The target is a bacterial DUF4258 domain-containing protein.

Target sequence: MIKIRGLIWDDWNKEHIAKHGISVEEVEEVCHESYETVESYRKRILIEGKTRKGKALTIVLSPEDRDLQPYDNGIYYPITAFEREVEK

Starting minibinder sequence: SMSEAEKLAIYERKMDRFERAYKARVREEGLSEEEARRVFFAGIDRLIEELRPIVGPKWKRLARDLKRLEKKLGPEDFWQVFQLFVAKFLN

A model of the two together, with the target as the first chain:
């Protein structure tokens, strides 16, 4: 289990996830309280989990800003988030 | 059969080659956003087929999930998710 100490928000990523119907609060909830799966590839991190209301999210986090400068350990920038369909 | 390390190496080469070729084509041909989207997802469909031997038995599920995401995400978001989704089936 990775430890996420904080998420970096700006107007761009807030607006970007809003296009997918996802709020900052939903991403914060999953990343800090309820993620079920963590995968990584070349430093980027995929988080999957459900909000308390049962909304299943996929979230992609970056440990670096757009100029490839790393944030402090445990600090990530949400690149995107969207609702994943849950199937039985 | 291929080791996990061999699968990862093939995967990484295909990802890097795809990204480089796509970016070069968009730049060199001056593609509009709509044209670039069509080129990207046509290439993605071919890449998904190319990955079948290294993904193995779970390939059909992976391909189905990715095709759903093509309808939902633009090229940039899709590329991020695609790389992470495929990687999880190789590990």
């Amino acid at each position: 289990m990775i430890k996420i100490r904080g998420l970096i928000w700006d107007d761009w990523n807030k607006e970007h996830i809003a296009k997918h119907g996802i709020s900052v609060e939903e991403v914060e909830e999953v990343c800090h309280e309820s993620y079920e799966t963590v995968e990584s590839y070349r430093k980027r991190i995929l988080i999957e989990g459900k909000t308390r209301k049962g909304k299943a999210l996929t979230i992609v986090l970056s440990p670096e800003d757009r100029d490839l400068q790393p944030y402090d350990n445990g600090i990530y920038y949400p690149i995107t988030a969207f609702e994943r369909e849950v199937e039985k | 059969s291929m080791s996990e390390a061999e699968k990862l190496a093939i995967y990484e080469r295909k990802m890097d080659r795809f990204e480089r070729a796509y970016k070069a084509r968009v730049r060199e041909e001056g593609l509009s956003e709509e044209e670039a989207r069509r080129v990207f997802f046509a290439g993605i469909d071919r890449l998904i087929e190319e990955l079948r031997p290294i993904v193995g038995p779970k390939w059909k599920r992976l391909a189905r999930d990715l095709k759903r995401l093509e309808k939902k995400l633009g090229p940039e978001d899709f590329w991020q998710v695609f790389q992470l989704f495929v990687a999880k089936f190789l590990n």

All structures and binding changes here are a model's predictions for each variant, not measurements.

The first design changes the binder's glutamate 4 to arginine and methionine 15 to leucine, both in helix 1. Glu4 has no lasting contact with the target, and Met15 only grazes target Tyr41. The predicted consequence is stronger binding, and both mutations carry forward. Leu15 rests against target Tyr41 and Arg42, which gain hydrogen bonds from binder Glu12 and Gln83, respectively. Arg4 finds no partner here, so leucine's closer packing is the likelier cause, though neither mutation is tested alone.

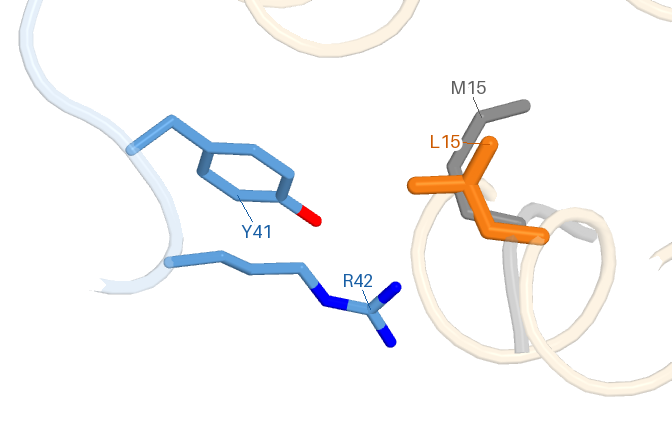
Methionine 15 to leucine, with the old side chain in gray, the new one in orange and target Tyr41 and Arg42 in blue. In every panel, a dashed line is a polar contact in that particular model; the text counts only contacts that most of the models share.

The next design combines leucine 15 to tyrosine with alanine 87 to arginine. Leu15 lies against target Tyr41 and Arg42, and Ala87, in helix 4, against target Glu39 and Tyr41. Taken together, the mutations appear to disfavor predicted binding strongly, and both are dropped. The model cannot place this binder with confidence. Two larger side chains may crowd target Tyr41, but either could be responsible.

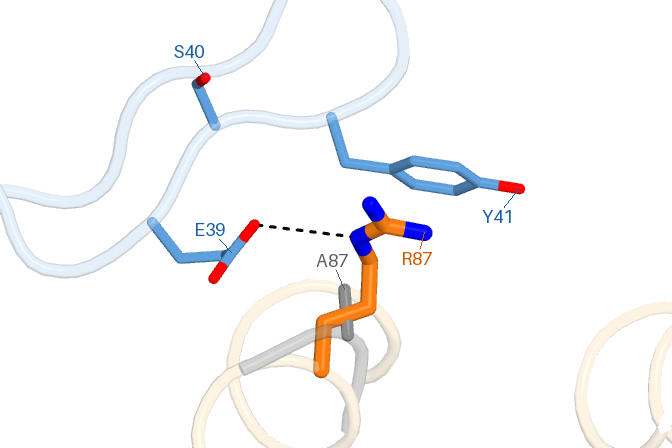
Alanine 87 to arginine, with target Glu39, Ser40 and Tyr41.

Leucine 15 to isoleucine is paired with aspartate 77 to histidine. Leu15 contacts target Tyr41 and Arg42, while Asp77, in helix 4, hydrogen-bonds to target His16, His20 and Thr80. Our model suggests that the pair greatly hinders recognition of the target, so neither is kept. No reliable binding arrangement emerges. Disruption of the aspartate's hydrogen bonds is a plausible cause, although this design cannot separate the mutations.

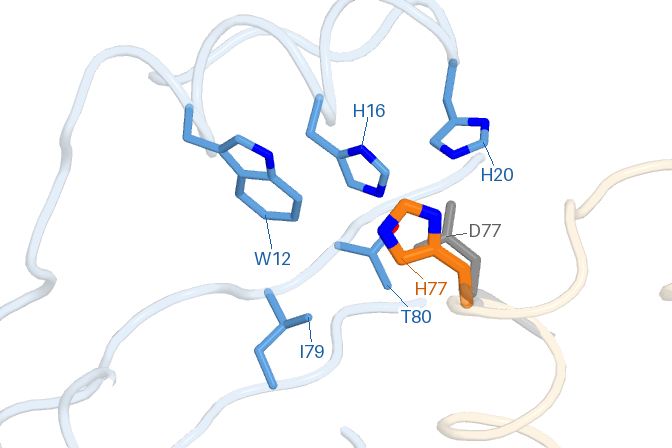
Aspartate 77 to histidine, overlaid on the earlier design's pose, with target His16, His20 and Thr80.

Leucine 73 to tryptophan enlarges a binder loop residue that leans on target Phe82. The computed result is much weaker binding, and leucine stays. Trp73 still meets target Phe82 and adds packing and a hydrogen bond with target His20. However, binder Lys72 loses its bond to the target's Glu83 backbone, and binder Glu12 loses hold of target Tyr41. Accommodating the bulky ring probably shifts the binder at the expense of other contacts.

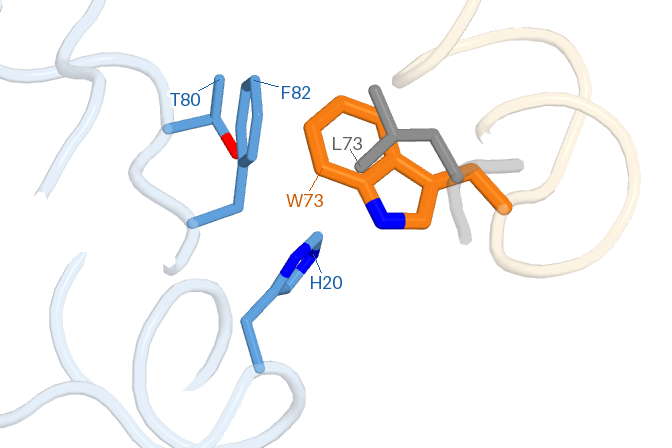
Leucine 73 to tryptophan, with target His20, Thr80 and Phe82.

Phenylalanine 85 to isoleucine alters a helix 4 residue that sits against target Leu46. Taken on its own, it appears to favor binding in the model, and it joins the best design so far. Ile85 only brushes target Leu46, while binder Leu8 replaces Glu12 in packing against target Tyr41. The local contacts do not explain the gain, though a smaller side chain may let the helices settle differently.

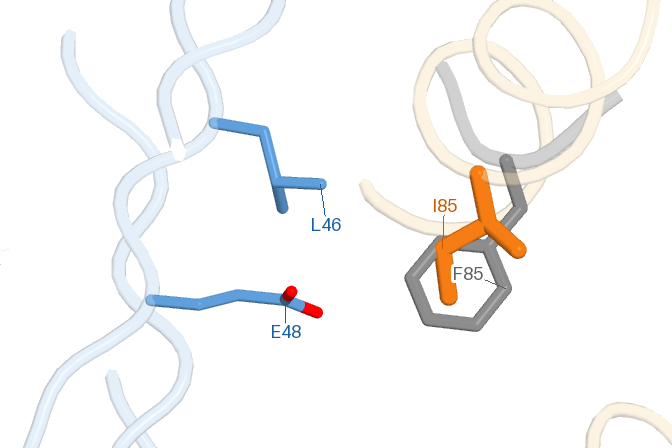
Phenylalanine 85 to isoleucine, with target Leu46 and Glu48.

Leucine 15 to valine shortens the side chain lying against target Tyr41 and Arg42. Our model suggests that this severely hinders recognition, and leucine is retained. Val15 hardly reaches either residue, and target Arg42 loses both its salt bridge with binder Glu12 and its hydrogen bond with binder Gln83. The cost may come from loosening this whole group of contacts.

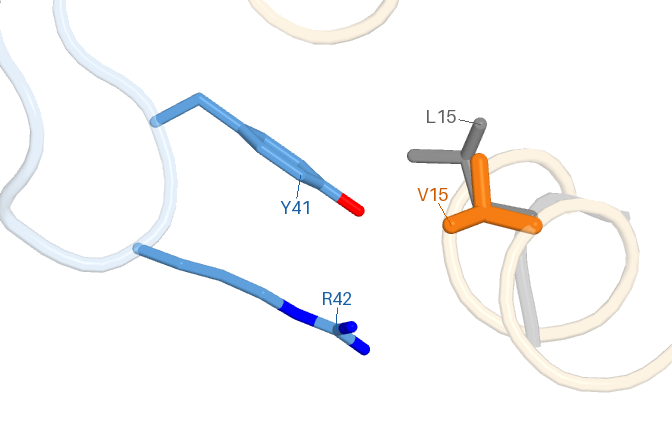
Leucine 15 to valine, with target Tyr41 and Arg42.

Glutamate 12 to aspartate comes with lysine 88 to histidine. Glu12, in helix 1, now forms a salt bridge with target Arg42, and Lys88, in helix 4, rests on target Glu39. The predicted consequence is much stronger binding, making this the best design so far. Asp12 keeps the salt bridge, hydrogen-bonds to target Tyr41 and uses its backbone to bond to target Arg42. His88 packs against target Val38 and Glu39, with hydrogen bonds to Glu39 and the Val38 backbone. Both replacements are shorter and less flexible, which may suit close polar contacts, but their shares of the gain are unknown.

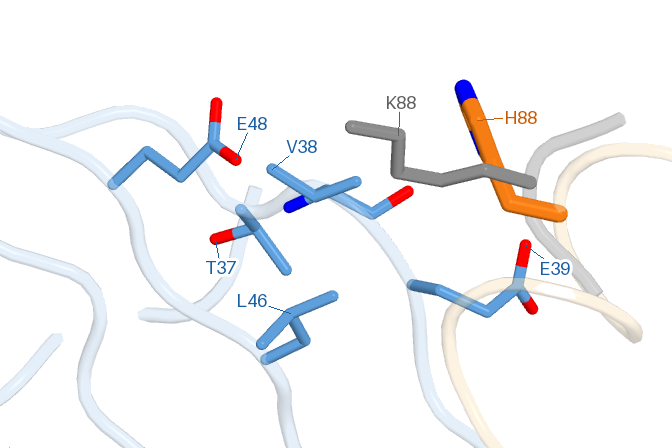
Lysine 88 to histidine, with target Val38, Glu39 and Glu48.

Leucine 15 to isoleucine returns, this time alone, at the contact with target Tyr41 and Arg42. By itself, it appears neutral for predicted binding and is not adopted. Ile15 touches both residues only lightly and binder Gln83 loses its bond to target Arg42, while binder Leu84 gains contact with target Ile45. Valine loses similar packing at far greater cost, so packing alone cannot explain the difference. Isoleucine's extra carbon or the surviving salt bridge, now from binder Asp12, may cushion the change.

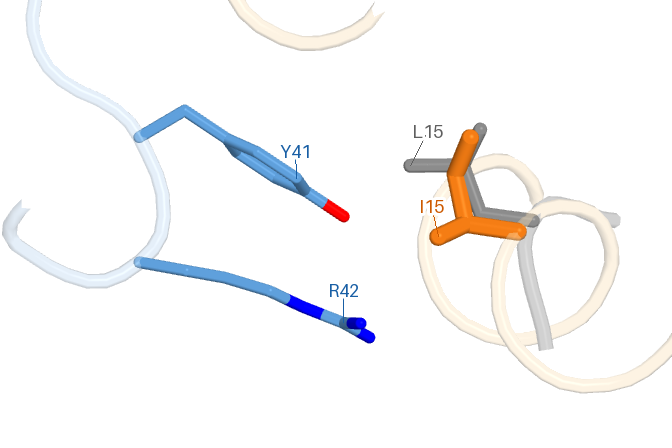
Leucine 15 to isoleucine, with target Tyr41 and Arg42.

Another design changes arginine 61 to asparagine and histidine 88 to isoleucine. Arg61, in helix 3, has no regular target partner, whereas His88 packs and hydrogen-bonds with target Val38 and Glu39. Our model suggests that the combination hinders recognition, and it is set aside. Asn61 also lacks a partner, and Ile88 preserves the packing without the hydrogen bonds. Their loss is the likelier cause, though an indirect effect of Asn61 remains possible.

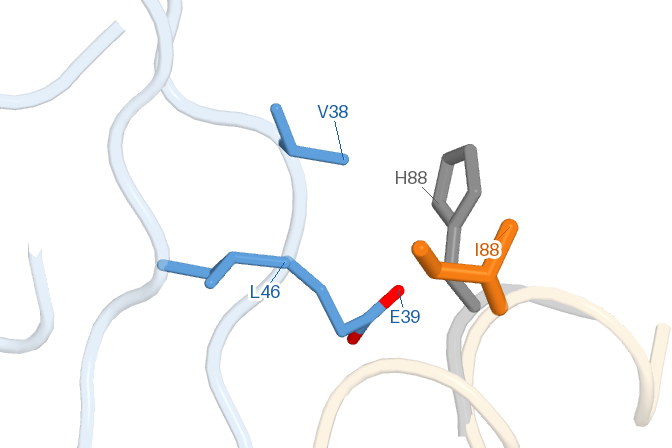
Histidine 88 to isoleucine, with target Val38, Glu39 and Leu46.

Aspartate 65 to isoleucine accompanies histidine 88 to glycine. Asp65, in helix 3, makes no persistent target contact, while His88 engages target Val38 and Glu39. The expected effect is weaker binding, and neither mutation is kept. Ile65 gains no partner, and Gly88 scarcely meets target Glu39. Removing the histidine ring probably costs both packing and polar contacts, and glycine can destabilize a helix, but Ile65 may contribute too.

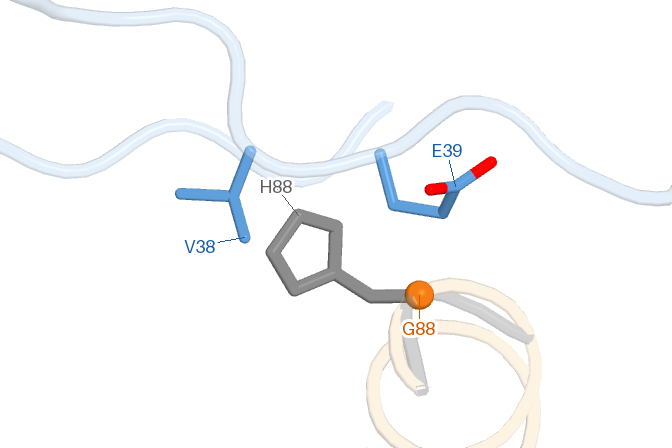
Histidine 88 to glycine, with target Val38 and Glu39.

Leucine 15 to glutamine and aspartate 65 to arginine alter, respectively, a residue packed against target Tyr41 and Arg42 and one without a stable partner. Together they appear to disfavor binding in the model, and both are discarded. Gln15 trades its predecessor's packing for a hydrogen bond to target Tyr41, and target Arg42 loses bonds to binder Gln83 and the binder's Asp12 backbone. Arg65 forms a salt bridge with target Glu48 and touches target Glu87. The losses around position 15 may outweigh these gains, although the two effects are not separated.

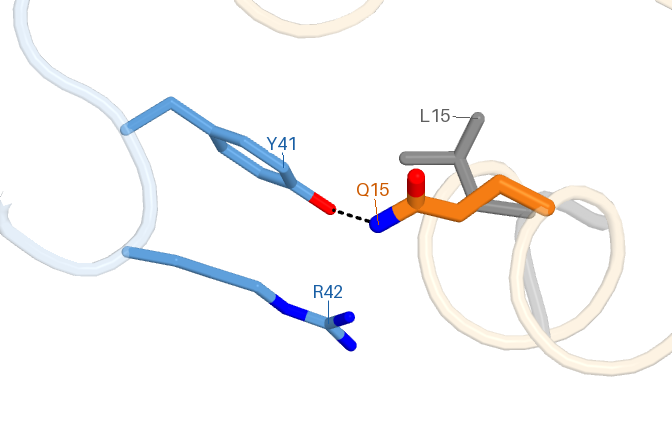
Leucine 15 to glutamine, with target Tyr41 and Arg42.

Aspartate 77 to histidine, now alone, replaces the hydrogen-bonding partner of target His16, His20 and Thr80. Our model suggests that it sharply hinders recognition, so aspartate stays. His77 lies against target Trp12, His16 and Ile79 and bonds to the Ile79 backbone, but the original hydrogen bonds disappear. A compact, negatively charged acceptor seems to suit these histidine and threonine donors in a way the larger ring cannot.

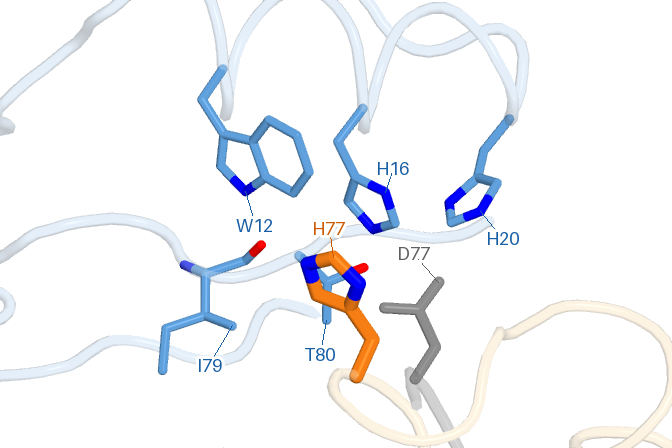
Aspartate 77 to histidine, with target Trp12, His16, His20, Ile79 and Thr80.

Aspartate 65 to glutamate lengthens a helix 3 side chain that has no consistent target contact. The predicted consequence is stronger binding, and the mutation enters the best design so far. Glu65 forms a salt bridge with target Arg84, and binder Arg64 regains one with target Glu87. The extra carbon probably supplies the necessary reach, outweighing the nearby negative charge of target Glu87.

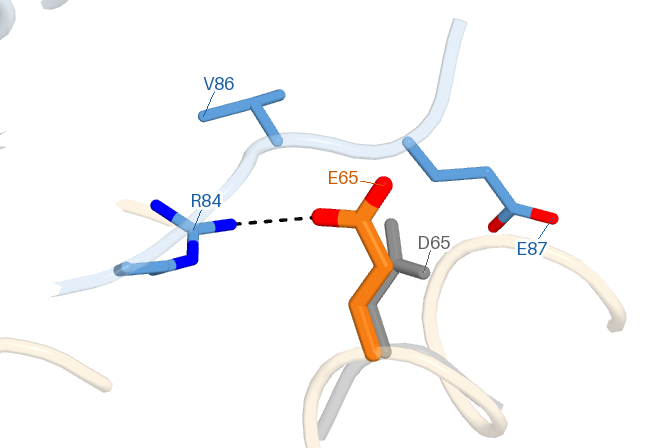
Aspartate 65 to glutamate, with target Arg84, Val86 and Glu87.

Leucine 8 to valine trims a helix 1 residue resting on target Tyr41. On its own, it appears binding-neutral in the model, and leucine remains. Val8 only skims the ring, while binder His88 recovers a hydrogen bond to target Glu39. Packing at position 8 seems dispensable, perhaps because other binder residues also surround that tyrosine.

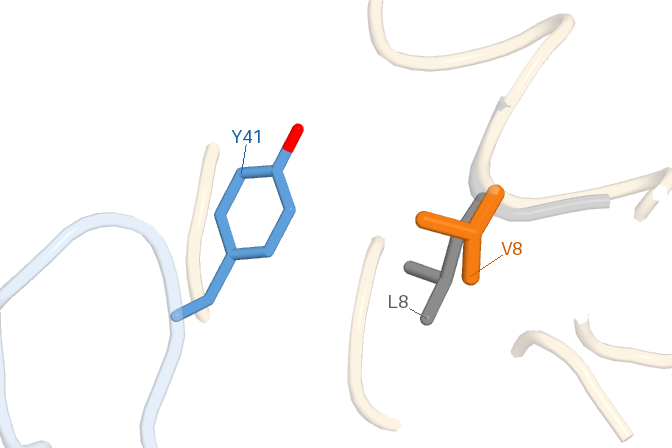
Leucine 8 to valine, with target Tyr41.

Leucine 8 to methionine is combined with aspartate 77 to histidine. Leu8 touches target Tyr41, and Asp77 bonds to target His16, His20 and Thr80. Our model suggests much poorer recognition, and the pair is dropped. Met8 maintains the tyrosine contact, while His77 packs against target Trp12, His16, Ile79 and Thr80 without hydrogen bonds. Since His77 alone is also very costly, it probably accounts for the loss.

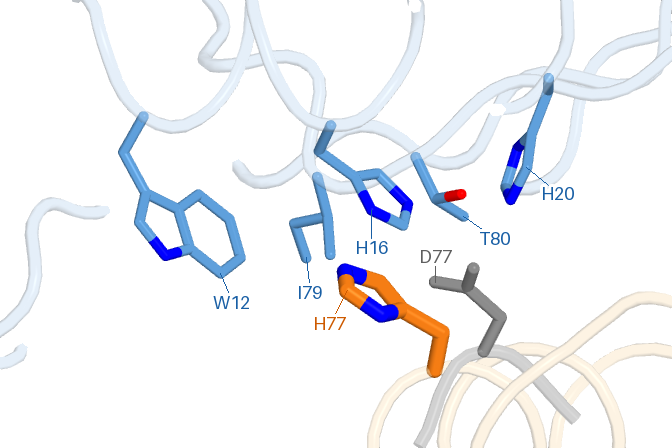
Aspartate 77 to histidine, with target Trp12, His16, His20, Ile79 and Thr80.

Lysine 72 to asparagine changes a helix 3 residue that lies on target Phe82 and bonds to the target's Glu83 backbone. The computed result is essentially unchanged binding, and lysine is retained. Asn72 keeps neither contact, which suggests that they contribute little.

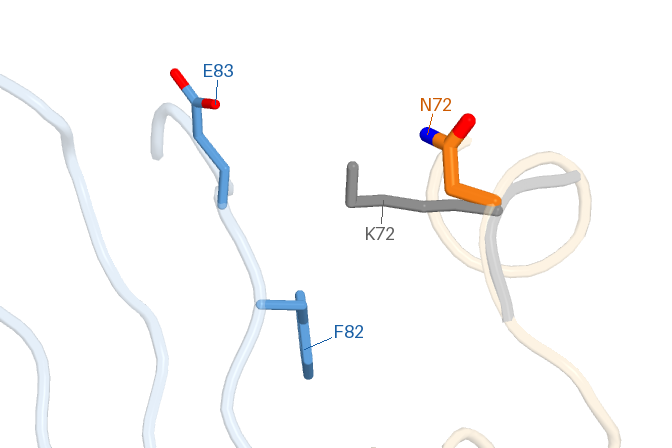
Lysine 72 to asparagine, with target Phe82 and Glu83.

Leucine 8 to phenylalanine puts an aromatic ring where leucine meets target Tyr41. In isolation, it appears neutral for predicted binding and is not carried forward. Phe8 preserves the packing. Elsewhere, binder Leu69 and Asn91 gain contacts with target Arg84 and Glu39, while binder Arg4 and Gln83 lose theirs with target Glu39 and Arg42. These exchanges may cancel, and position 8 again looks tolerant.

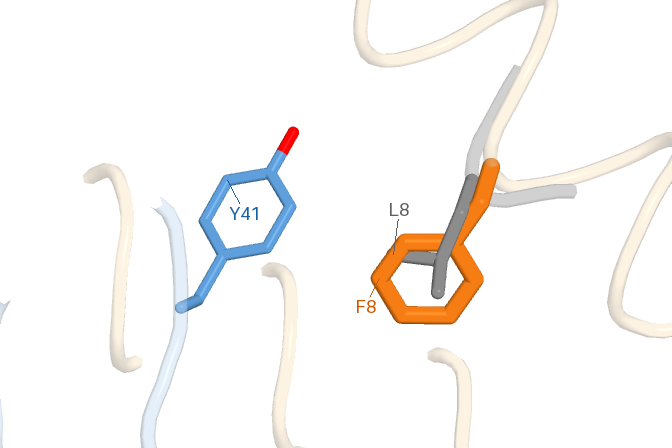
Leucine 8 to phenylalanine, with target Tyr41.

Phenylalanine 40 to tyrosine is paired with histidine 88 to arginine. Phe40, in helix 2, has no sustained target contact, while His88 touches target Val38 and Glu39 and bonds to the Val38 backbone. Our model suggests that the pair hinders recognition, and neither is kept. Tyr40 finds no partner. Arg88 still touches target Glu39 and forms a salt bridge with target Glu48, but leaves target Val38. Binder Leu84 and Ala87 also lose contact with target Glu39, and binder Glu65 nears the like-charged target Glu48. The new salt bridge probably cannot repay these costs, though Tyr40 may play a part.

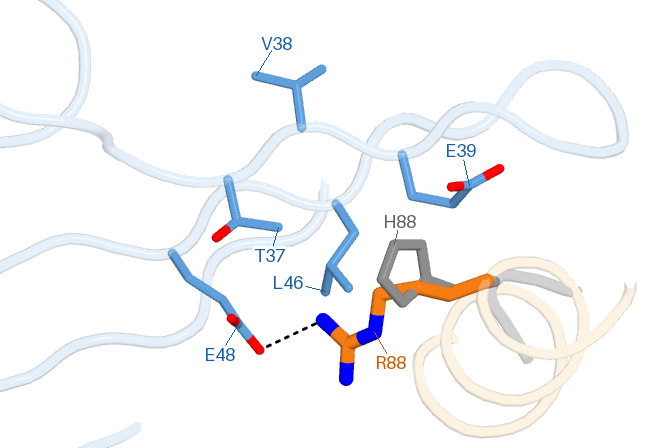
Histidine 88 to arginine, with target Val38, Glu39 and Glu48.

The best design overall carries glutamate 4 to arginine, glutamate 12 to aspartate, methionine 15 to leucine, aspartate 65 to glutamate, phenylalanine 85 to isoleucine and lysine 88 to histidine. Its interface is modelled with confidence, and its predicted binding is far better than that of the starting design.

Final sequence: SMSRAEKLAIYDRKLDRFERAYKARVREEGLSEEEARRVFFAGIDRLIEELRPIVGPKWKRLARELKRLEKKLGPEDFWQVFQLIVAHFLN

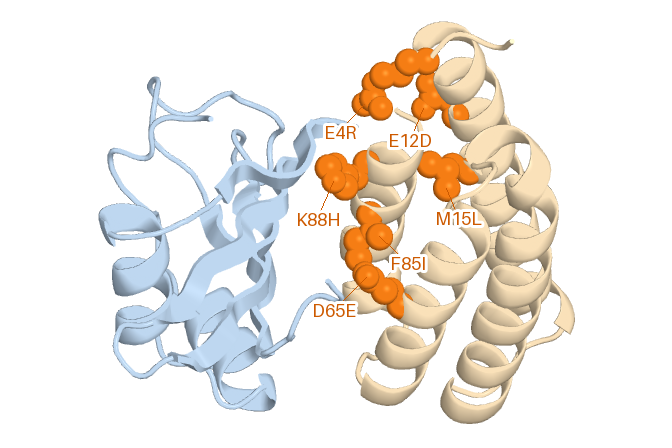
The final complex, with the target in pale blue, the binder in pale orange and side chains that differ from the start as orange spheres.

The predictions favor a binder that presents aspartate at position 77 to target His16, His20 and Thr80, and that surrounds target Tyr41 and Arg42 with both packing and polar contacts. There they favor leucine at position 15, with isoleucine tolerated alongside Asp12. Binder Asp12 and His88 are favored as a pair, and every design that replaces His88, always with a second mutation, loses the bond to the target's Val38 backbone and fares worse. Glutamate is preferred at position 65, where it reaches target Arg84, and isoleucine outperforms phenylalanine at 85. Binder Leu84 packs broadly across the target's strands, but is never varied.

Binder positions 8 and 72 tolerate the single mutations tried. The predictions argue against histidine at 77, tryptophan at 73, valine at 15 and the combination of tyrosine at 15 with arginine at 87. They favor side chains that fit the available space and preserve the existing polar networks over larger ones that add contacts while disturbing others.